Scientist: The target is a SixA phosphatase family protein from Rhabdothermincola: MRTLRLLRHAKSDWSQAVEDHDRPLNRRGARARQVIAEHVRGWPVDLVISSDAKRALDTAEPVVETLGCPLRVEPRVYGVDAAGLLELVRELPTDLRDVMVVGHNPTLEQLIELLCRTTARLRTAALATLRLDIDTWIEATPGCGTLVDLVTAADLR

The starting design is an 84-residue minibinder: METLRLDVDGRPVEAEARYRFSFERFDIYDVRFPDGSRATLAVPKDPAKSEVVLDPETGSSIVPFNPDRLELFPELPRVRLLSR

Where do they meet?

Colleague: The binder's sixth strand pairs, backbone to backbone, with the target's Leu71 and Val73. Binder residues 20 to 25 reach across a neighbouring helical surface, where the target's Leu57 lies among charged residues such as Lys54, Glu61 and Glu65. All structures and outcomes here are computed, so they are plausible but unverified by measurement.

Scientist: Does changing the binder's glutamate 51 to serine and valine 63 to isoleucine do anything to binding?

Colleague: Yes, it weakens predicted binding. Position 51, in the fifth strand, has no lasting target contact either way. In the sixth strand, Ile63 keeps the backbone bond to the target's Leu71 and adds packing against it. These contacts don't explain the loss, and neither substitution can be singled out.

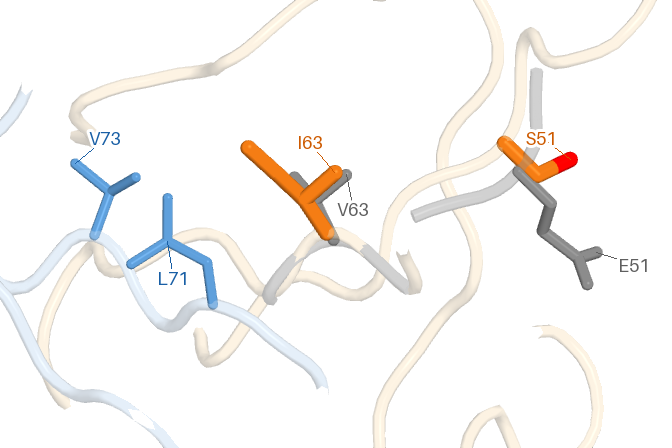
Valine 63 to isoleucine and glutamate 51 to serine, with target Leu71 and Val73; old side chains are gray, new ones orange and target residues blue. Dashes in these pictures mark polar contacts in a single prediction; the description keeps to bonds found in a majority of the models.

Scientist: Is phenylalanine 23 to tryptophan, with glutamate 24 to asparagine, bad news?

Colleague: Neither good nor bad, as predicted. In this loop, Trp23 trades packing on the target's Asp58 for Leu71 and bonds to Leu57's backbone. Asn24 removes a negative charge beside the target's Glu61 and hydrogen-bonds to Glu61 and Glu65. However, the binder's Arg25 loses its salt bridge to Glu65, so gains and losses may cancel.

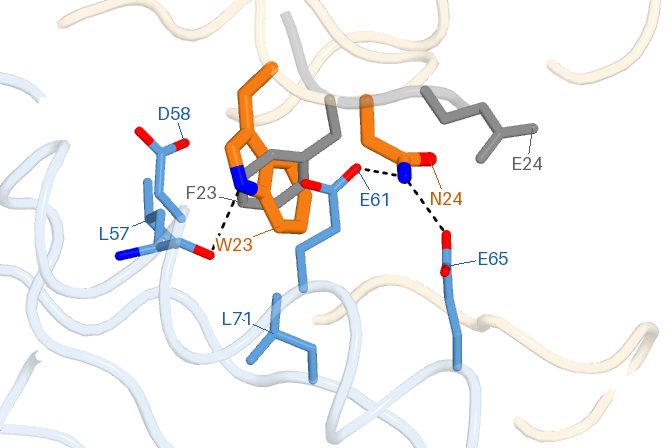
Phenylalanine 23 to tryptophan and glutamate 24 to asparagine, with target Leu57, Glu61, Glu65 and Leu71.

Scientist: Should I prioritize serine 61 to asparagine?

Colleague: No, predicted binding falls sharply. The binder's Ser61 pairs with the backbone of the target's Val73, and the candidate has no reliably modelled binding arrangement. Asparagine is larger and often suits strands poorly, which may disrupt that pairing.

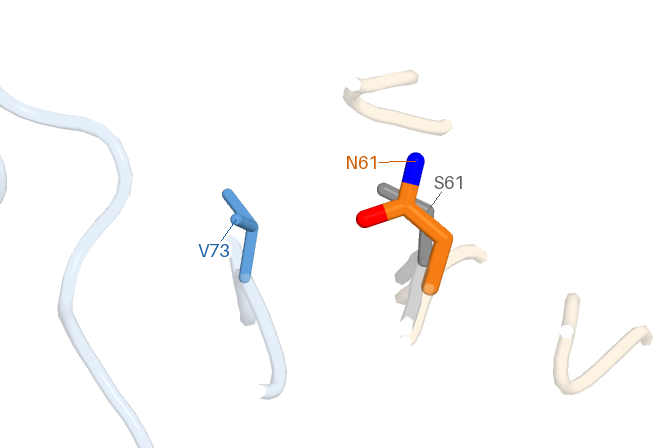
Serine 61 to asparagine, with target Val73.

Scientist: Pick the word for valine 63 to asparagine: stronger or weaker?

Colleague: Much weaker, in the prediction. The backbone bond to the target's Leu71 survives, but binder Arg20 loses its salt bridge to target Asp52, and binder Ile28 leaves target Leu57. A polar side chain probably fits badly beside Leu71.

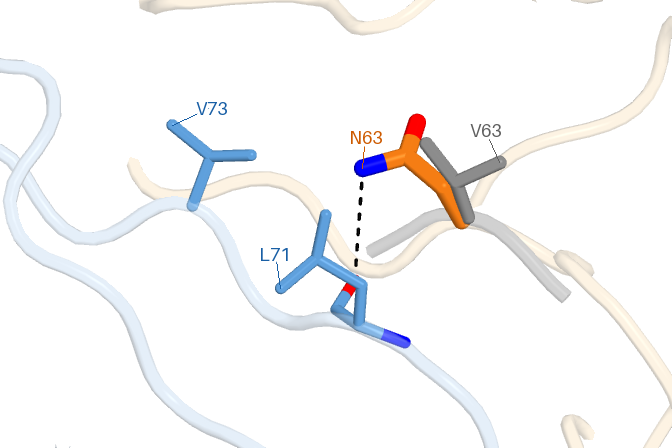
Valine 63 to asparagine, with target Leu71 and Val73.

Scientist: How does glycine 59 to arginine affect the thermodynamic favourability of binding?

Colleague: The computed favourability drops steeply. Either residue only grazes the target's Pro75, so contacts don't explain it. Glycine may allow a backbone shape at the start of the sixth strand that arginine resists.

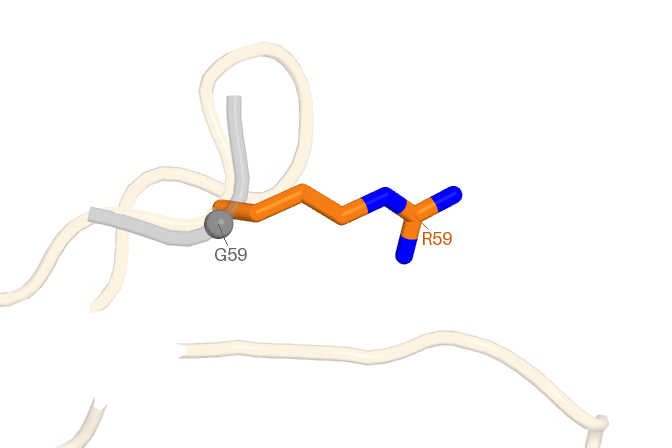
Glycine 59 to arginine, with no target residue close enough to draw.

Scientist: Is threonine 58 to tyrosine tolerated without loss of affinity?

Colleague: No, much of the predicted affinity is lost. The binder's loop residue Thr58 hydrogen-bonds to the target's Arg72 and rests against Arg76. With tyrosine, no dependable complex emerges, perhaps because the ring is too bulky there.

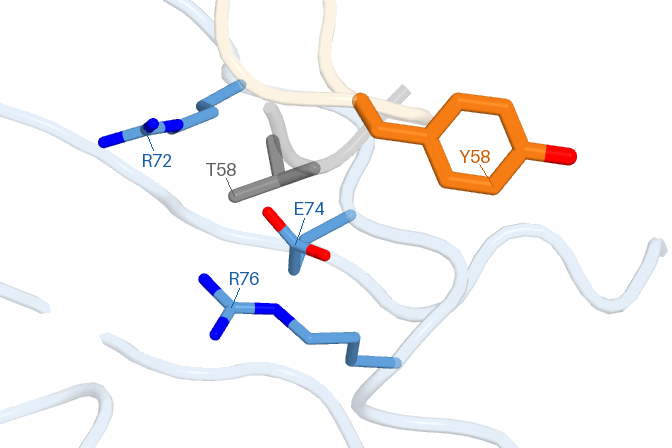
Threonine 58 to tyrosine, with target Arg72, Glu74 and Arg76.

Scientist: Does phenylalanine 23 to methionine change binding at all?

Colleague: Yes, it strengthens predicted binding, and this candidate becomes the incumbent. Met23 keeps the packing against the target's Leu57 and Glu61 while giving up Asp58. The binder's Ser22 and Arg25 gain backbone hydrogen bonds to target Lys54 and Glu61, respectively. A flexible hydrophobic side chain may let the loop settle against the helix.

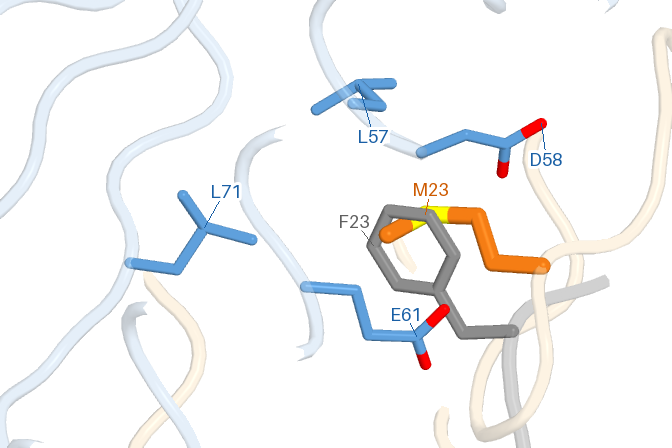
Phenylalanine 23 to methionine, with target Leu57, Asp58 and Glu61.

Scientist: Would methionine 23 to threonine, with glutamate 24 to arginine, be bad news?

Colleague: Neither good nor bad; predicted binding stays about level, so Met23 remains. Thr23 gives up packing on the target's Leu57 and Glu61 but hydrogen-bonds to Glu61, while Arg24 adds a salt bridge to Glu65. The polar gains may offset the lost hydrophobic contact.

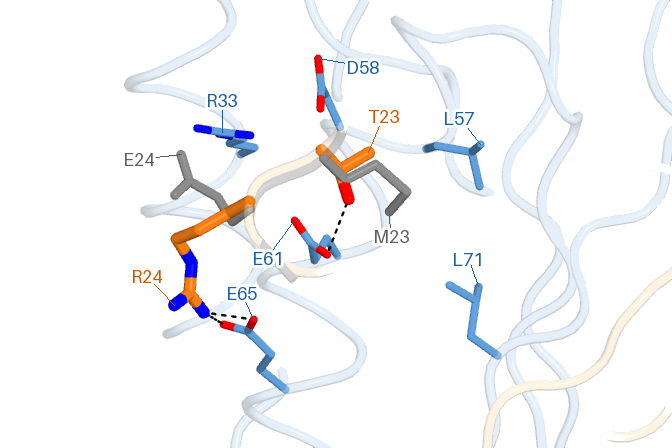
Methionine 23 to threonine and glutamate 24 to arginine, with target Leu57, Glu61 and Glu65.

Scientist: Should phenylalanine 21 to histidine be a priority?

Colleague: Not particularly; expected binding is about unchanged, and the incumbent stands. In the second strand, Phe21 lies against the target's Asp22, Lys54 and Leu57. Histidine keeps the Lys54 contact and bonds to the backbones of Asp52 and Lys54. Meanwhile, the binder's Arg20 swaps its salt bridge with target Asp52 for one with Glu19. It looks like an even trade.

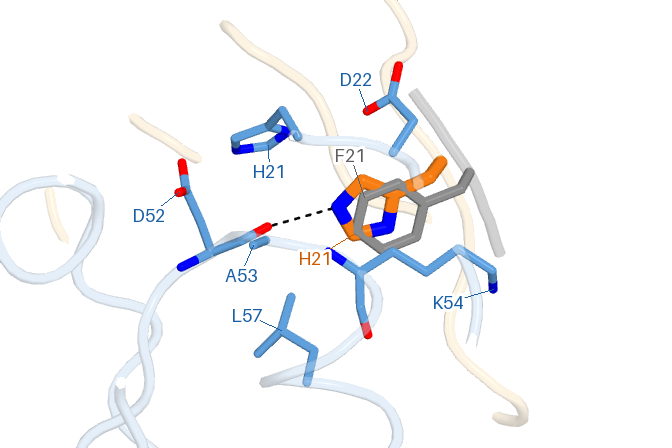
Phenylalanine 21 to histidine, with target Asp22, Asp52, Lys54 and Leu57.

Scientist: And phenylalanine 21 to histidine together with proline 64 to histidine: stronger or weaker?

Colleague: Stronger, by prediction, and both enter the incumbent. The binder's His21 makes the same backbone bonds as before. In the sixth strand, Pro64 only brushes the target's Pro70, whereas His64 lies against Gly68, Cys69 and Pro70 and bonds to Gly68's backbone. Since the first substitution alone is neutral, His64 appears to supply the gain, at least alongside it.

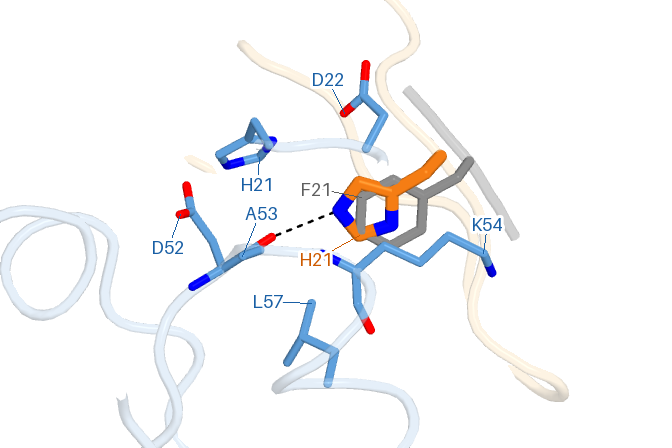
Phenylalanine 21 to histidine in this candidate, with target Asp22, Asp52 and Lys54.

Scientist: What do arginine 25 to serine and serine 60 to arginine do to the favourability of binding?

Colleague: The modelled favourability goes down. Ser25 hydrogen-bonds to the target's Glu61 but forfeits the Glu65 salt bridge. In the sixth strand, Arg60 gains a salt bridge to target Glu74, yet loses serine's bond to Arg72 and puts positive charge near Arg72 and Arg76. Binder Thr40 also loses hold of target Asp52. Either substitution could be responsible.

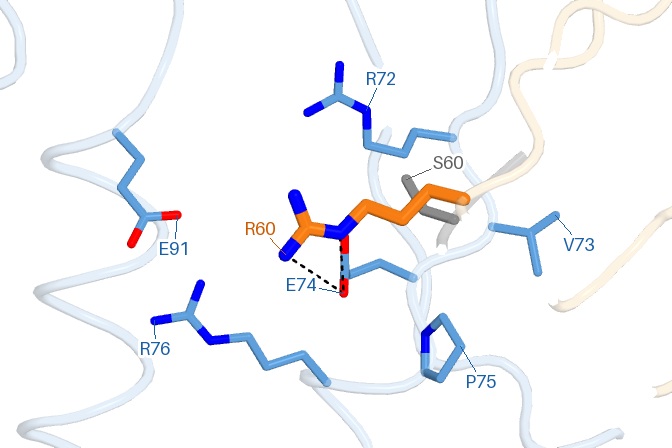
Serine 60 to arginine, with target Arg72, Glu74 and Arg76.

Scientist: Is valine 52 to alanine tolerated?

Colleague: No, predicted affinity falls. Neither residue at this fifth-strand position contacts the target consistently, though binder Arg20 loses its salt bridge to target Glu19. The effect is probably indirect, with valine supporting the binder's own sheet.

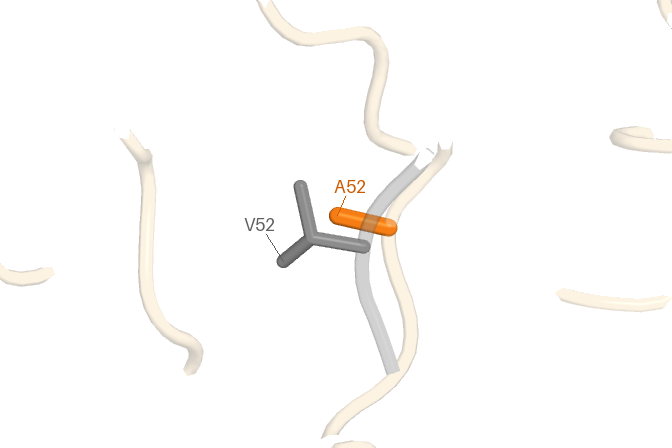
Valine 52 to alanine, with no target residue close enough to draw.

Scientist: Does glutamate 24 to asparagine, with threonine 40 to tyrosine, do anything?

Colleague: Yes, it greatly weakens predicted binding. Asn24 keeps the backbone bond to the target's Glu61. In the fourth strand, Tyr40 still touches target Asp52 and Pro75 but lacks threonine's hydrogen bond to Asp52, and binder Arg20 loses contact with target Glu19 and His21. I suspect the bulky ring, although it isn't tested alone.

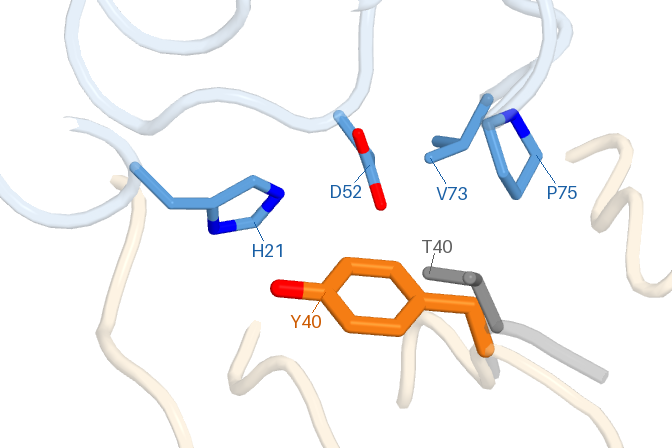
Threonine 40 to tyrosine, with target His21, Asp52, Val73 and Pro75.

Scientist: Is valine 63 to isoleucine, on its own, bad news?

Colleague: No, it's good news for predicted binding and joins the incumbent. Both residues pair with and lie against the target's Leu71, and isoleucine's extra carbon may fit more snugly. The gain comes despite binder His64 losing its contacts with target Gly68 and Cys69. The earlier loss involving Ile63 may therefore reflect Ser51 or the different surrounding sequence.

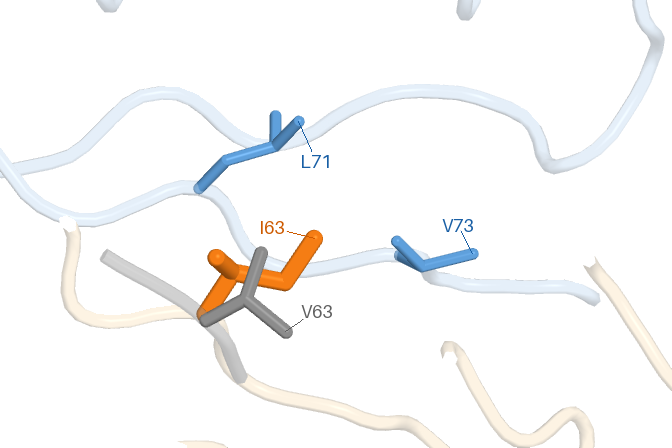
Valine 63 to isoleucine, with target Leu71 and Val73.

Scientist: Should I prioritize glutamate 24 to glutamine?

Colleague: There's no particular reason to; predicted binding is about the same. This loop residue holds the target's Glu61 through its backbone, a bond that survives removing the charge.

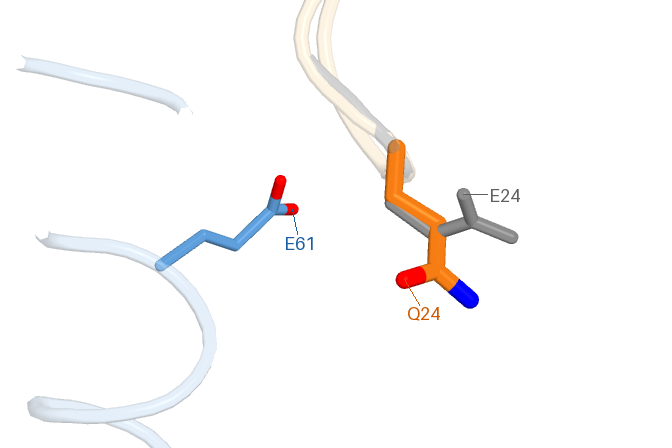
Glutamate 24 to glutamine, with target Glu61.

Scientist: Stronger or weaker with glutamate 24 to aspartate?

Colleague: Neither; they are predicted to be about equal, so Glu24 stays. Asp24 keeps the backbone bond and gains a salt bridge to the target's Arg33, but sits near the negative Asp58 and Glu61. Attraction and repulsion may balance.

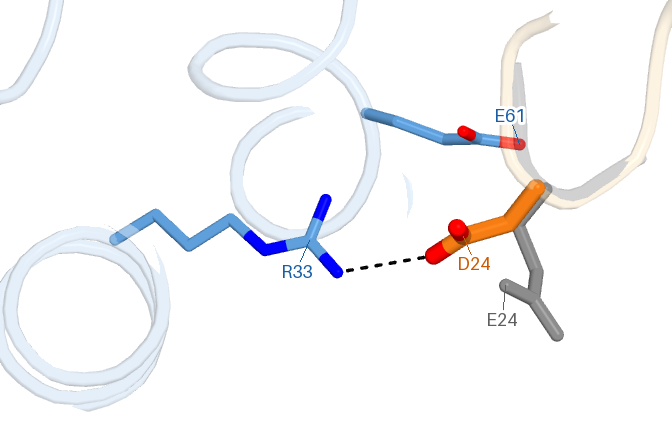
Glutamate 24 to aspartate, with target Arg33 and Glu61.

Scientist: How is favourability affected by serine 61 to alanine with isoleucine 63 to valine?

Colleague: It is predicted to fall. Both backbone pairings, with the target's Val73 and Leu71, persist, but Val63 no longer rests against Leu71. Undoing a helpful substitution could account for the loss, so Ala61's own effect is unclear.

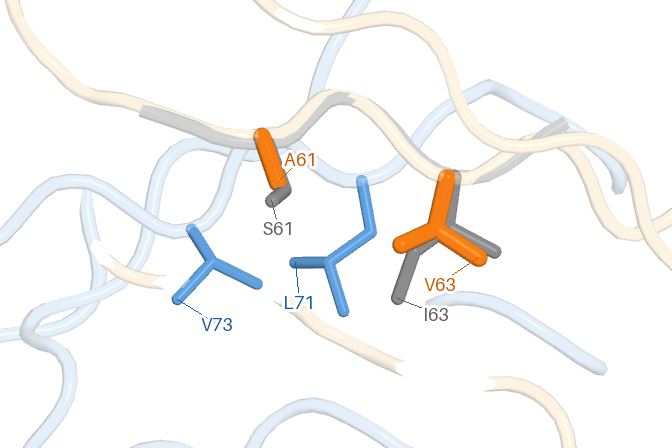
Isoleucine 63 to valine and serine 61 to alanine, with target Leu71 and Val73.

Scientist: Which design comes out best?

Colleague: The incumbent with His21, Met23, Ile63 and His64, which is predicted to bind far better than the starting design through a confidently modelled interface.

Its sequence is: METLRLDVDGRPVEAEARYRHSMERFDIYDVRFPDGSRATLAVPKDPAKSEVVLDPETGSSIIHFNPDRLELFPELPRVRLLSR

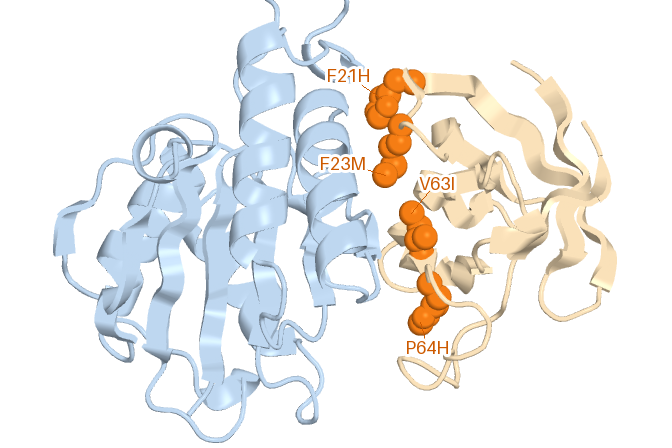
The final complex, with the target pale blue, the binder pale orange and side chains that differ from the start as orange spheres.

Scientist: What does this target want from a binder?

Colleague: The predictions favor a strand paired with the target's Val73 and Leu71. On the binder, that means a small serine at 61, a hydrophobic isoleucine at 63, and histidine rather than proline at 64, against target Pro70.

Along the helical surface, they favor flexible methionine at binder position 23, covering target Leu57. Position 21 accepts phenylalanine or histidine, and 24 accepts several polar side chains, apparently because its backbone does the work. The best design also retains binder Arg20 and Arg25 opposite acidic residues, Thr40 bonded to target Asp52, and Ser60 bonded to target Arg72.

They argue against asparagine at binder positions 61 or 63, tyrosine at 58, arginine at 59, and trimming Val52 to alanine. Tyrosine at 40, arginine at 60, and serine at 25 or 51 also deserve caution, though each appears only alongside another substitution.